The nanobody covered a patch of its target, a DUF882 domain-containing protein, made up of a helix and its neighbouring loops. The helix presented hydrophobic side chains next to an arginine, and the loop after it offered a second arginine and a run of mostly small or polar residues.

Target sequence: MSFELTSLRRRDLLRSIASGIAAMGSGAVMSPVFARSGFVMPYGHADAYTSATFWAQPRVLRLHRPASNETVDACYWRDGQLDSAGYIRICRLLRDVQAGQAATIDMRLLNLLRGMQGWVEASYGIRDPYQVNSGYRTQATNKSTEGAARHSLHMKGQAVDGLHPGLPLEYTGNLFKAFQGGGVGFYLNSKKFIHADVGSVRQWRG

Starting nanobody sequence: QVQLVESGGGLVQAGGSLRLSCAASGSIVGRAITGWYRQAPGKQRELVAAIFINGKPLYADSVKGRFTLSRDNAKNTVYLQMNSLKPEDTAVYYCNVFGRGDYWGQGTQVTVSS

In silico complex, binder last:
């Protein structure tokens, strides 16, 4: 139980998500230009949520990192250009906190997070920061991470583990799937997070 | 603890150049985001330039093409070459190293007269 809007009955919310995601999946899918142009936004938003209109606006991320108790609210892209100051603030938040090392983060991953966060804001008015449990990982941290894949996209700045505190976990994972931006891992039981990346489109349960 | 020693600030005419240096204690420059921020009177501290561990630099729009950030990992030092200076570049310039901790230098004044 994370907030007032999530007090919607779970079954009703899951039915709505499944119906909306299925409708969204009938439209245009990911294109090779996602790194700059963003993803095709799911249907079910108001008209102001068209893909072109959405991606033309400043791209802001609101992220929280429990491991360091940091929160960022930063614009990484505006007026057709990278916003270097905001991008660096986001990269600092997404760093390997255990190793104390930051790396560049793939723009496609930021756009995937922005698309999901913006869709949720527009659809439900939920503005809670996305909670980041893991972003970039050094090799050493990846080896010491229980359940981590040997070819982890976390080591390339191409993956994030987290959750939206205002939403059920499975809903969040299905929303990432609707963007078709990469892999989605559903860790619904003991670990309680969603893995999202910008590798091949695939899904699994952990 | 990490100590940062900045040098190279001063007074310069518009159109002139300065080179800032920041020497860090210990071998940290190649293992952290390092760079420069500046703060003019009455304004918030803002990014000027930063360089990631992989050597990729990023610049604020206001300095692109005029400023060049570089580092020397062997000397544990980061440099900011500032060309075509303008009066609006007048500020205190701070070296920053961000990794396990968030370390700041004491600042060096750059004043560009018109």
């Amino acid at each position: 139980m994370s907030f007032e809007l999530t007090s919607l009955r779970r079954r009703d919310l899951l039915r709505s998500i499944a119906s909306g995601i299925a409708a969204m999946g009938s439209g245009a899918v990911m294109s090779p230009v996602f790194a700059r142009s963003g993803f095709v936004m799911p249907y079910g938003h108001a008209d102001a949520y068209t893909s072109a209109t959405f991606w033309a606006q400043p791209r802001v991320l609101r992220l929280h990192r429990p491991a360091s108790n940091e929160t960022v609210d930063a614009c990484y892209w505006r007026d057709g250009q990278l916003d270097s100051a905001g991008y660096i603030r986001i990269c600092r938040l997404l760093r390997d906190v255990q190793a104390g090392q930051a790396a560049t983060i793939d723009m496609r991953l930021l756009n995937l997070l922005r698309g999901m966060q913006g869709w949720v804001e527009a659809s439900y008015g939920i503005r809670d920061p996305y909670q980041v449990n893991s972003g970039y990982r050094t090799q050493a941290t990846n080896k010491s991470t229980e359940g981590a894949a040997r070819h982890s996209l976390h080591m390339k700045g191409q993956a994030v583990d987290g959750l939206h505190p205002g939403l059920p976990l499975e809903y969040t994972g299905n929303l990432f799937k609707a963007f078709q931006g990469g892999g989605v891992g559903f860790y619904l039981n003991s670990k309680k997070f969603i893995h999202a990346d910008v590798g091949s489109v695939r899904q699994w349960r952990g | 603890q990490v100590q940062l020693v900045e040098s190279g600030g001063g007074l310069v005419q518009a159109g002139g150049s300065l080179r800032l240096s920041c020497a860090a204690s210990g071998s940290i420059v190649g293992r952290a985001i390092t760079g420069w921020y500046r703060q003019a009177p009455g304004k918030q501290r803002e990014l000027v330039a930063a360089i990631f561990i992989n050597g990729k630099p990023l610049y604020a729009d206001s300095v692109k093409g005029r400023f060049t950030l570089s580092r020397d990992n062997a000397k544990n030092t980061v440099y900011l070459q500032m060309n075509s200076l303008k009066p609006e570049d007048t500020a205190v310039y701070y070296c920053n190293v961000f990794g396990r901790g968030d370390y700041w230098g004491q600042g060096t004044q750059v004043t560009v007269s018109s």

All structures were modelled, so every effect on binding should be read as a prediction rather than a measurement. Numbering is sequential along each chain, not by an antibody scheme. Each substitution was made in the nanobody and judged against the baseline, the best design up to that point.

## Variant 1: Arg100Tyr

Changing arginine 100 to tyrosine in CDR3 was expected to hurt binding greatly. The arginine had made a backbone-to-backbone hydrogen bond with target Gly100, but the variant could not be placed reliably on the target. Tyrosine has the same backbone groups, so its bulky ring may have been hard to accommodate.

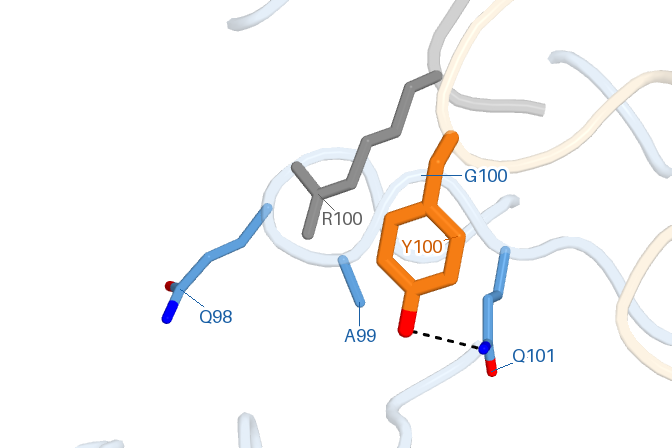
Arginine 100 (gray) to tyrosine (orange), with target Gln98, Ala99, Gly100 and Gln101 in blue. In every panel, a dashed line is a polar contact in that particular model; the description keeps to bonds found in a majority of the models.

## Variant 2: Phe52Tyr

The CDR2 substitution of phenylalanine 52 to tyrosine was expected to hurt severely. Phenylalanine had nestled against target Tyr87, Ile88, Cys91, Ala103 and Thr104, whereas tyrosine gave no dependable model of the complex. This largely nonpolar site plausibly lacked room or a partner for the added hydroxyl.

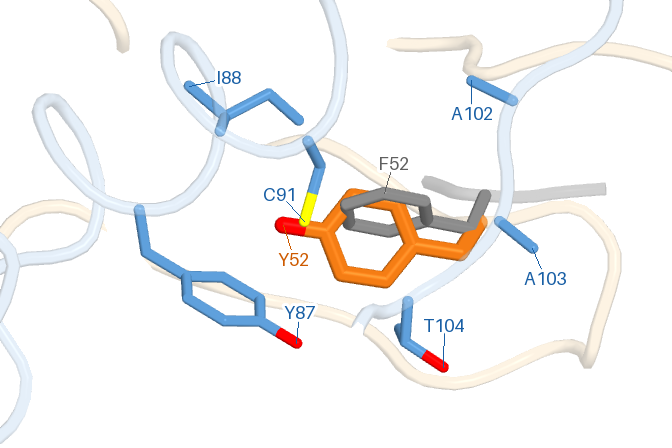
Phenylalanine 52 to tyrosine, with target Tyr87, Ile88, Cys91 and Ala102 to Thr104.

## Variant 3: Ile53Val

Shortening isoleucine 53 to valine in CDR2 was expected to make little difference. Both rested against target Gln101, suggesting that the extra carbon contributed little here. The starting design remained the baseline.

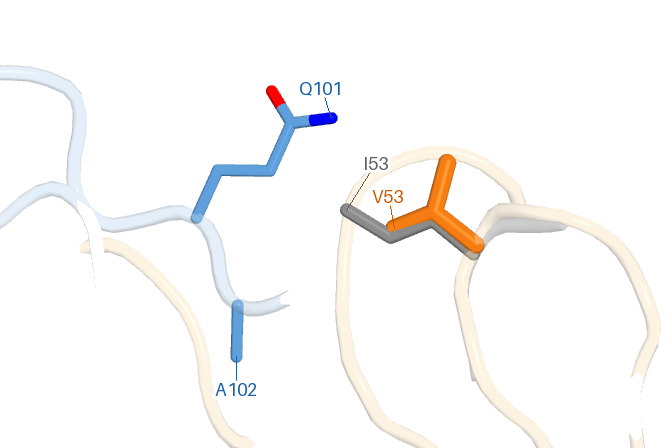
Isoleucine 53 to valine, with target Gln101 and Ala102.

## Variant 4: Gly99Ser

Changing glycine 99 to serine in CDR3 was expected to help, and this variant became the baseline. Glycine had only grazed target Arg95 and Gly100. Serine formed a hydrogen bond to the backbone of that Gly100, while binder Arg100 lost its own bond there. A small hydroxyl-bearing side chain suits exposed loop backbone, which may explain why the exchange was favorable.

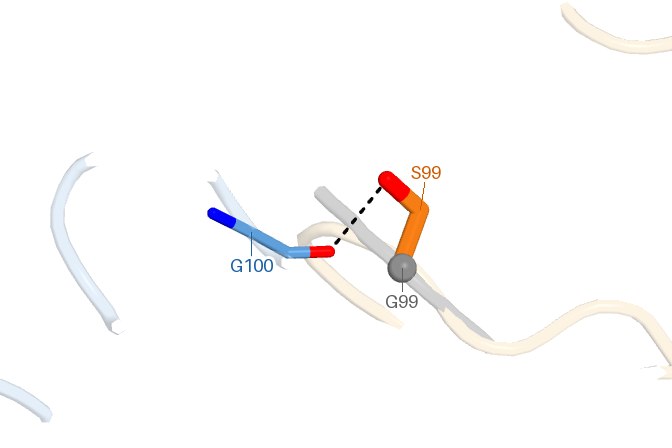
Glycine 99 to serine, with target Gly100.

## Variant 5: Arg31His

In CDR1, arginine 31 to histidine was expected to hurt. Arginine had lightly touched target Gln101, and histidine brushed both Gln101 and Gly100. These marginal contacts did not explain the decline.

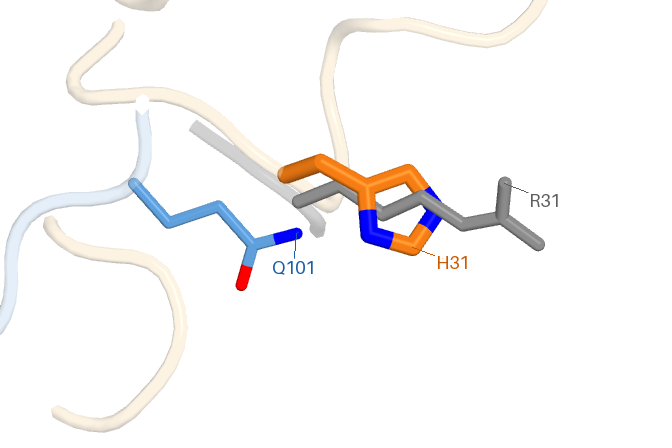
Arginine 31 to histidine, with target Gln101.

## Variant 6: Ile33Leu

Changing isoleucine 33 to leucine in CDR1 was expected to help, and it joined Ser99 in the baseline. Isoleucine had contacted target Ala102, while leucine also reached Ile88 and Arg92 on the helix. Moving the branch point outward apparently let one side chain span helix and loop.

Neighbouring contacts shifted toward the target loop. Binder Phe52 gained contact with Ala102, and binder Ile53 gained a backbone-to-backbone hydrogen bond with Ala102 and contact with Ala103. In exchange, binder Leu47, Phe52 and Leu58 lost target Ala85, Ile88 and Leu82, respectively.

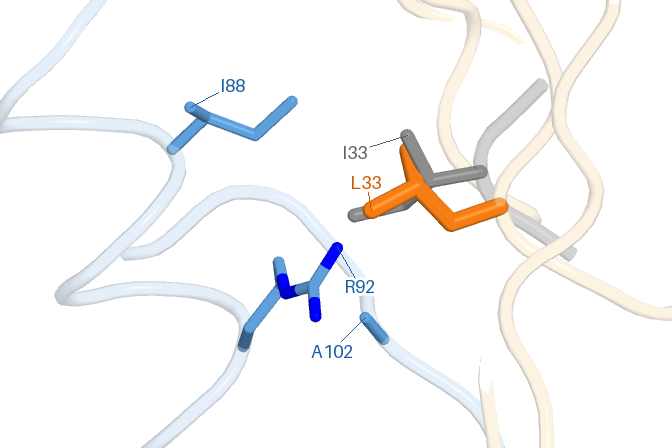
Isoleucine 33 to leucine, with target Ile88, Arg92 and Ala102.

## Variant 7: Asp102Thr

The CDR3 substitution of aspartate 102 to threonine was expected to hurt greatly. Aspartate had formed a salt bridge with target Arg92, which neutral threonine hardly reached. Losing the charge pair probably outweighed a new contact between binder Arg100 and target Ala99.

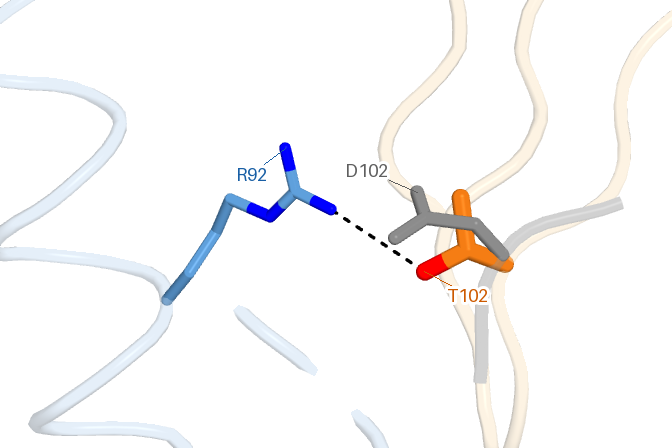
Aspartate 102 to threonine, with target Arg92.

## Variant 8: Asn96Gln

Lengthening asparagine 96 to glutamine in CDR3 was expected to hurt. Neither residue did more than skim target Arg92, so the cause may have been indirect. Binder Leu33 lost target Ile88 and Ala102, and binder Arg31 lost a backbone hydrogen bond to target Gln101, although the contacts surrendered in variant 6 returned.

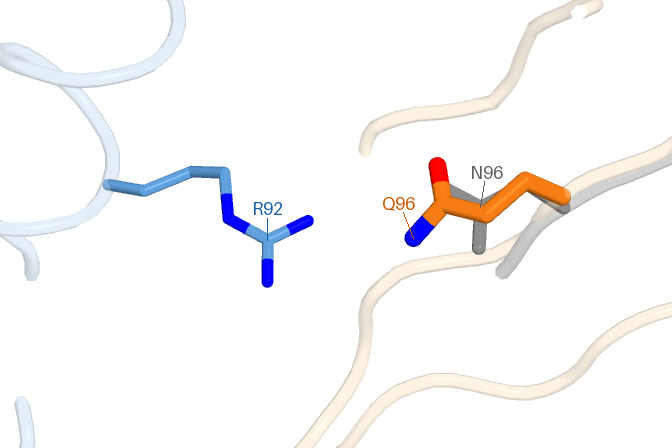
Asparagine 96 to glutamine, with target Arg92.

## Variant 9: Phe98Glu

Changing phenylalanine 98 to glutamate in CDR3 was expected to hurt severely. The ring had lain against target Arg92 and Arg95. Glutamate kept contact with Arg92 and formed a salt bridge with Arg95, while binder Tyr37 and Asn96 gained hydrogen bonds to Arg92. However, binder Arg31 and Ile53 lost their backbone hydrogen bonds to the target loop. The new polar contacts seemingly could not replace a broad aromatic surface against the arginines.

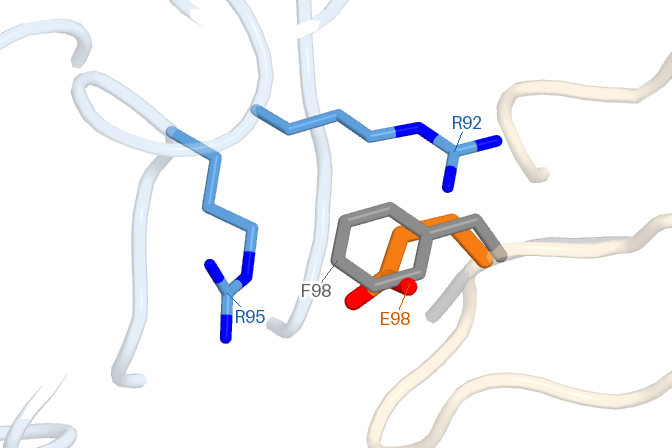
Phenylalanine 98 to glutamate, with target Arg92 and Arg95.

## Variant 10: Arg100Leu

Arginine 100 to leucine was expected neither to help nor to hurt, and was not kept. In this baseline, arginine hydrogen-bonded to the backbone of target Gln98, whereas leucine leaned on target Ala99 and Gly100. Packing may have compensated for the lost bond. Arginine thus appeared replaceable, although tyrosine had fared badly in the starting design.

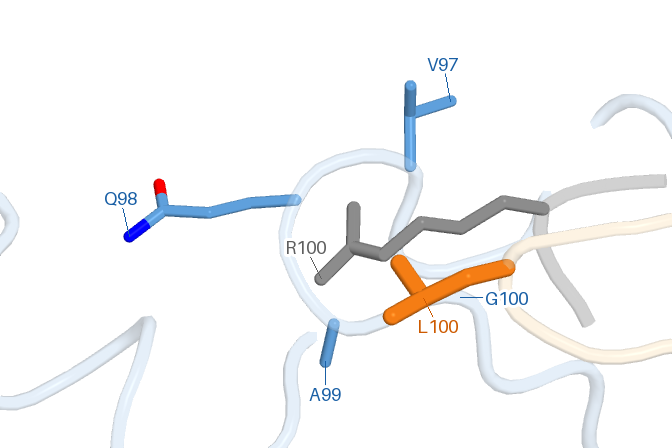
Arginine 100 to leucine, with target Val97, Gln98, Ala99 and Gly100.

## Variant 11: Tyr59Arg

No appreciable effect was expected from changing tyrosine 59 to arginine in CDR2, so the baseline stood. Both residues hydrogen-bonded to target Ser84 through their backbone, which presumably made the side chain unimportant.

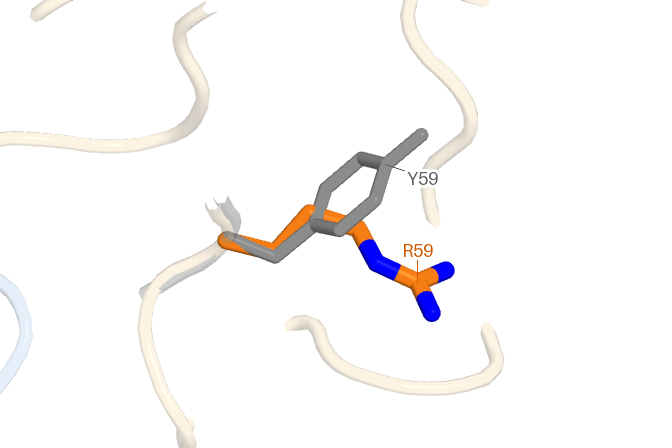
Tyrosine 59 to arginine, with no target residue near enough to draw.

## Variant 12: Leu58Gln

In CDR2, leucine 58 to glutamine was expected to hurt. Leucine had packed against target Ser84, Tyr87 and Ile88. Glutamine kept the latter two contacts and hydrogen-bonded to Ser84, but its amide was probably a poorer match for this hydrophobic helix face. Among other shifts, binder Leu33 lost target Ile88.

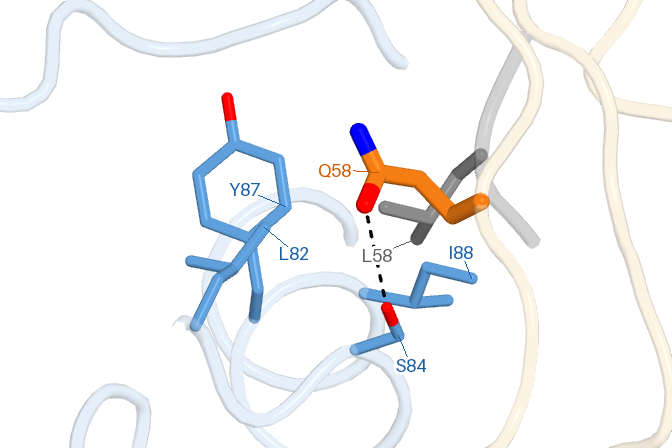
Leucine 58 to glutamine, with target Leu82, Ser84, Tyr87 and Ile88.

## Variant 13: Asp102Gly

Changing aspartate 102 to glycine was expected to hurt. The salt bridge to target Arg92 vanished, and glycine made no stable contact in its place. Both neutral replacements therefore pointed to the value of the charge, although the contacts left unclear why threonine cost more.

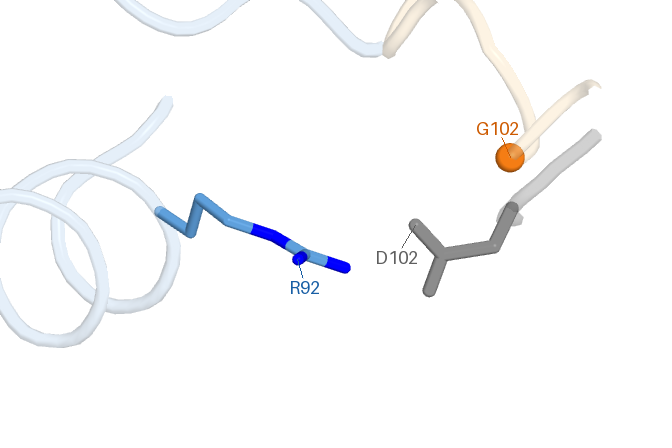
Aspartate 102 to glycine, with target Arg92.

## Variant 14: Tyr59Asn

Tyrosine 59 to asparagine was expected to leave binding much the same, and tyrosine stayed. The backbone hydrogen bond to target Ser84 persisted again, consistent with a position that tolerated very different side chains.

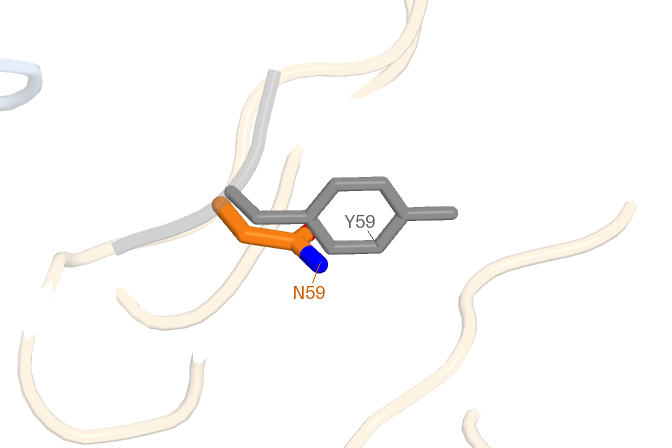
Tyrosine 59 to asparagine, with no target residue close enough to show.

## Variant 15: Ile53Met

Little change was expected from isoleucine 53 to methionine, which was not carried forward. Isoleucine had contacted target Gln101, Ala103 and Tyr136 and shared a backbone hydrogen bond with Ala102. Methionine merely grazed Gln101 and Ala102. Renewed packing by binder Leu47, Phe52 and Leu58 on and beside the target helix may have offset the losses.

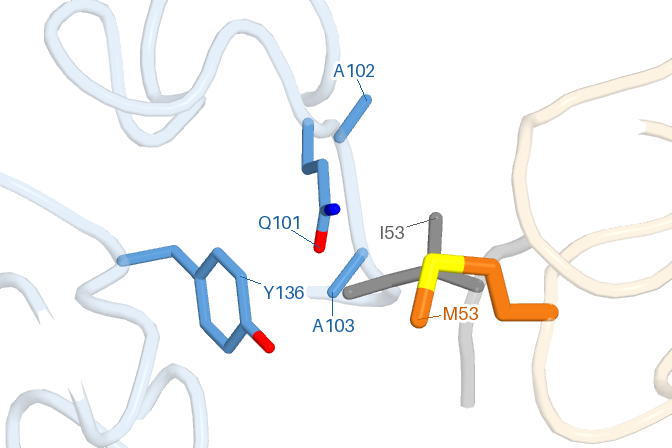
Isoleucine 53 to methionine, with target Gln101, Ala102, Ala103 and Tyr136.

## Variant 16: Phe52Leu

Changing phenylalanine 52 to leucine was expected to be roughly neutral, and phenylalanine was retained. Leucine preserved the contacts with target Cys91, Ala102, Ala103 and Thr104 and added Tyr87. Together with the earlier tyrosine variant, this suggested that nonpolar character mattered more than an aromatic ring.

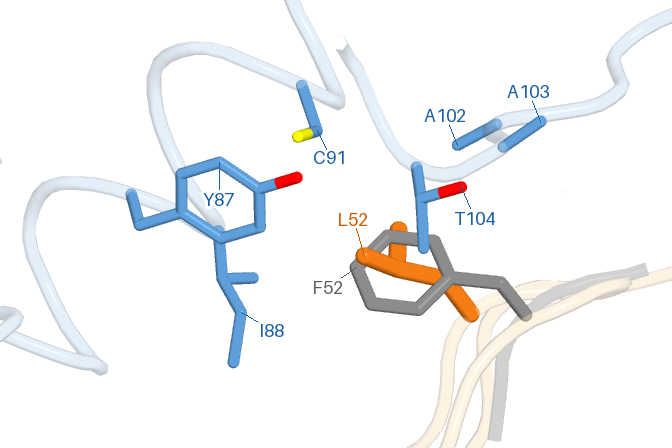
Phenylalanine 52 to leucine, with target Tyr87, Ile88, Cys91 and Ala102 to Thr104.

## Variant 17: Ser99Thr

Serine 99 to threonine was expected to have little effect, leaving the baseline in place. Serine's hydrogen bond to the backbone of target Gly100 gave way to one between threonine's backbone and target Arg95, apparently an even trade.

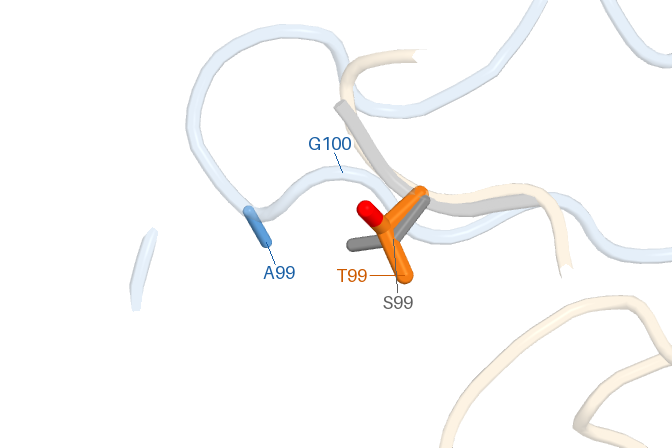
Serine 99 to threonine, with target Ala99 and Gly100.

## The final design and the target's preferences

The best design combined glycine 99 to serine with isoleucine 33 to leucine. It was predicted to bind far better than the starting nanobody, and its interface was modelled with confidence.

Final nanobody sequence: QVQLVESGGGLVQAGGSLRLSCAASGSIVGRALTGWYRQAPGKQRELVAAIFINGKPLYADSVKGRFTLSRDNAKNTVYLQMNSLKPEDTAVYYCNVFSRGDYWGQGTQVTVSS

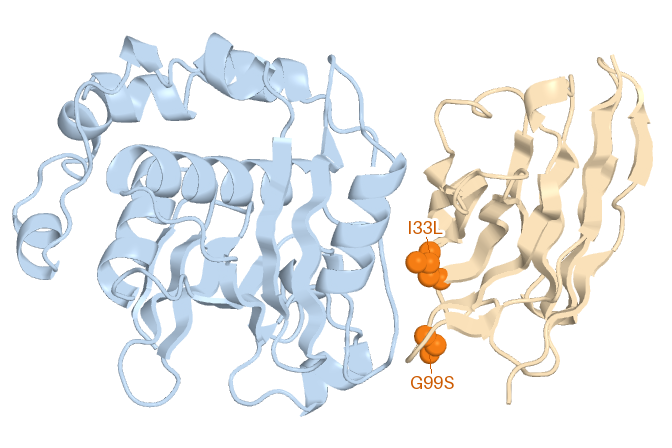
The final complex, with the target in pale blue, the nanobody in pale orange and the substituted Leu33 and Ser99 side chains as orange spheres.

Across the target's helix and the adjoining loop, the predictions favored nonpolar binder side chains: leucine at 33, phenylalanine or leucine at 52, and leucine at 58. The target's arginines were best served by binder Phe98 lying against Arg92 and Arg95, and by the negative charge of binder Asp102 pairing with Arg92. Beside the target loop, a small hydroxyl-bearing residue, serine or threonine, was favored at binder position 99.

Binder positions 53 and 59 tolerated the replacements tried, and position 100 accepted leucine. The predictions argued most strongly against tyrosine at 52 or 100, glutamate at 98 and threonine at 102. They also disfavored glycine at 102, glutamine at 58 or 96, and histidine at 31. Where a hydrophobic side chain already fitted this surface, the predictions favored keeping that packing over trading it for a new hydrogen bond or salt bridge.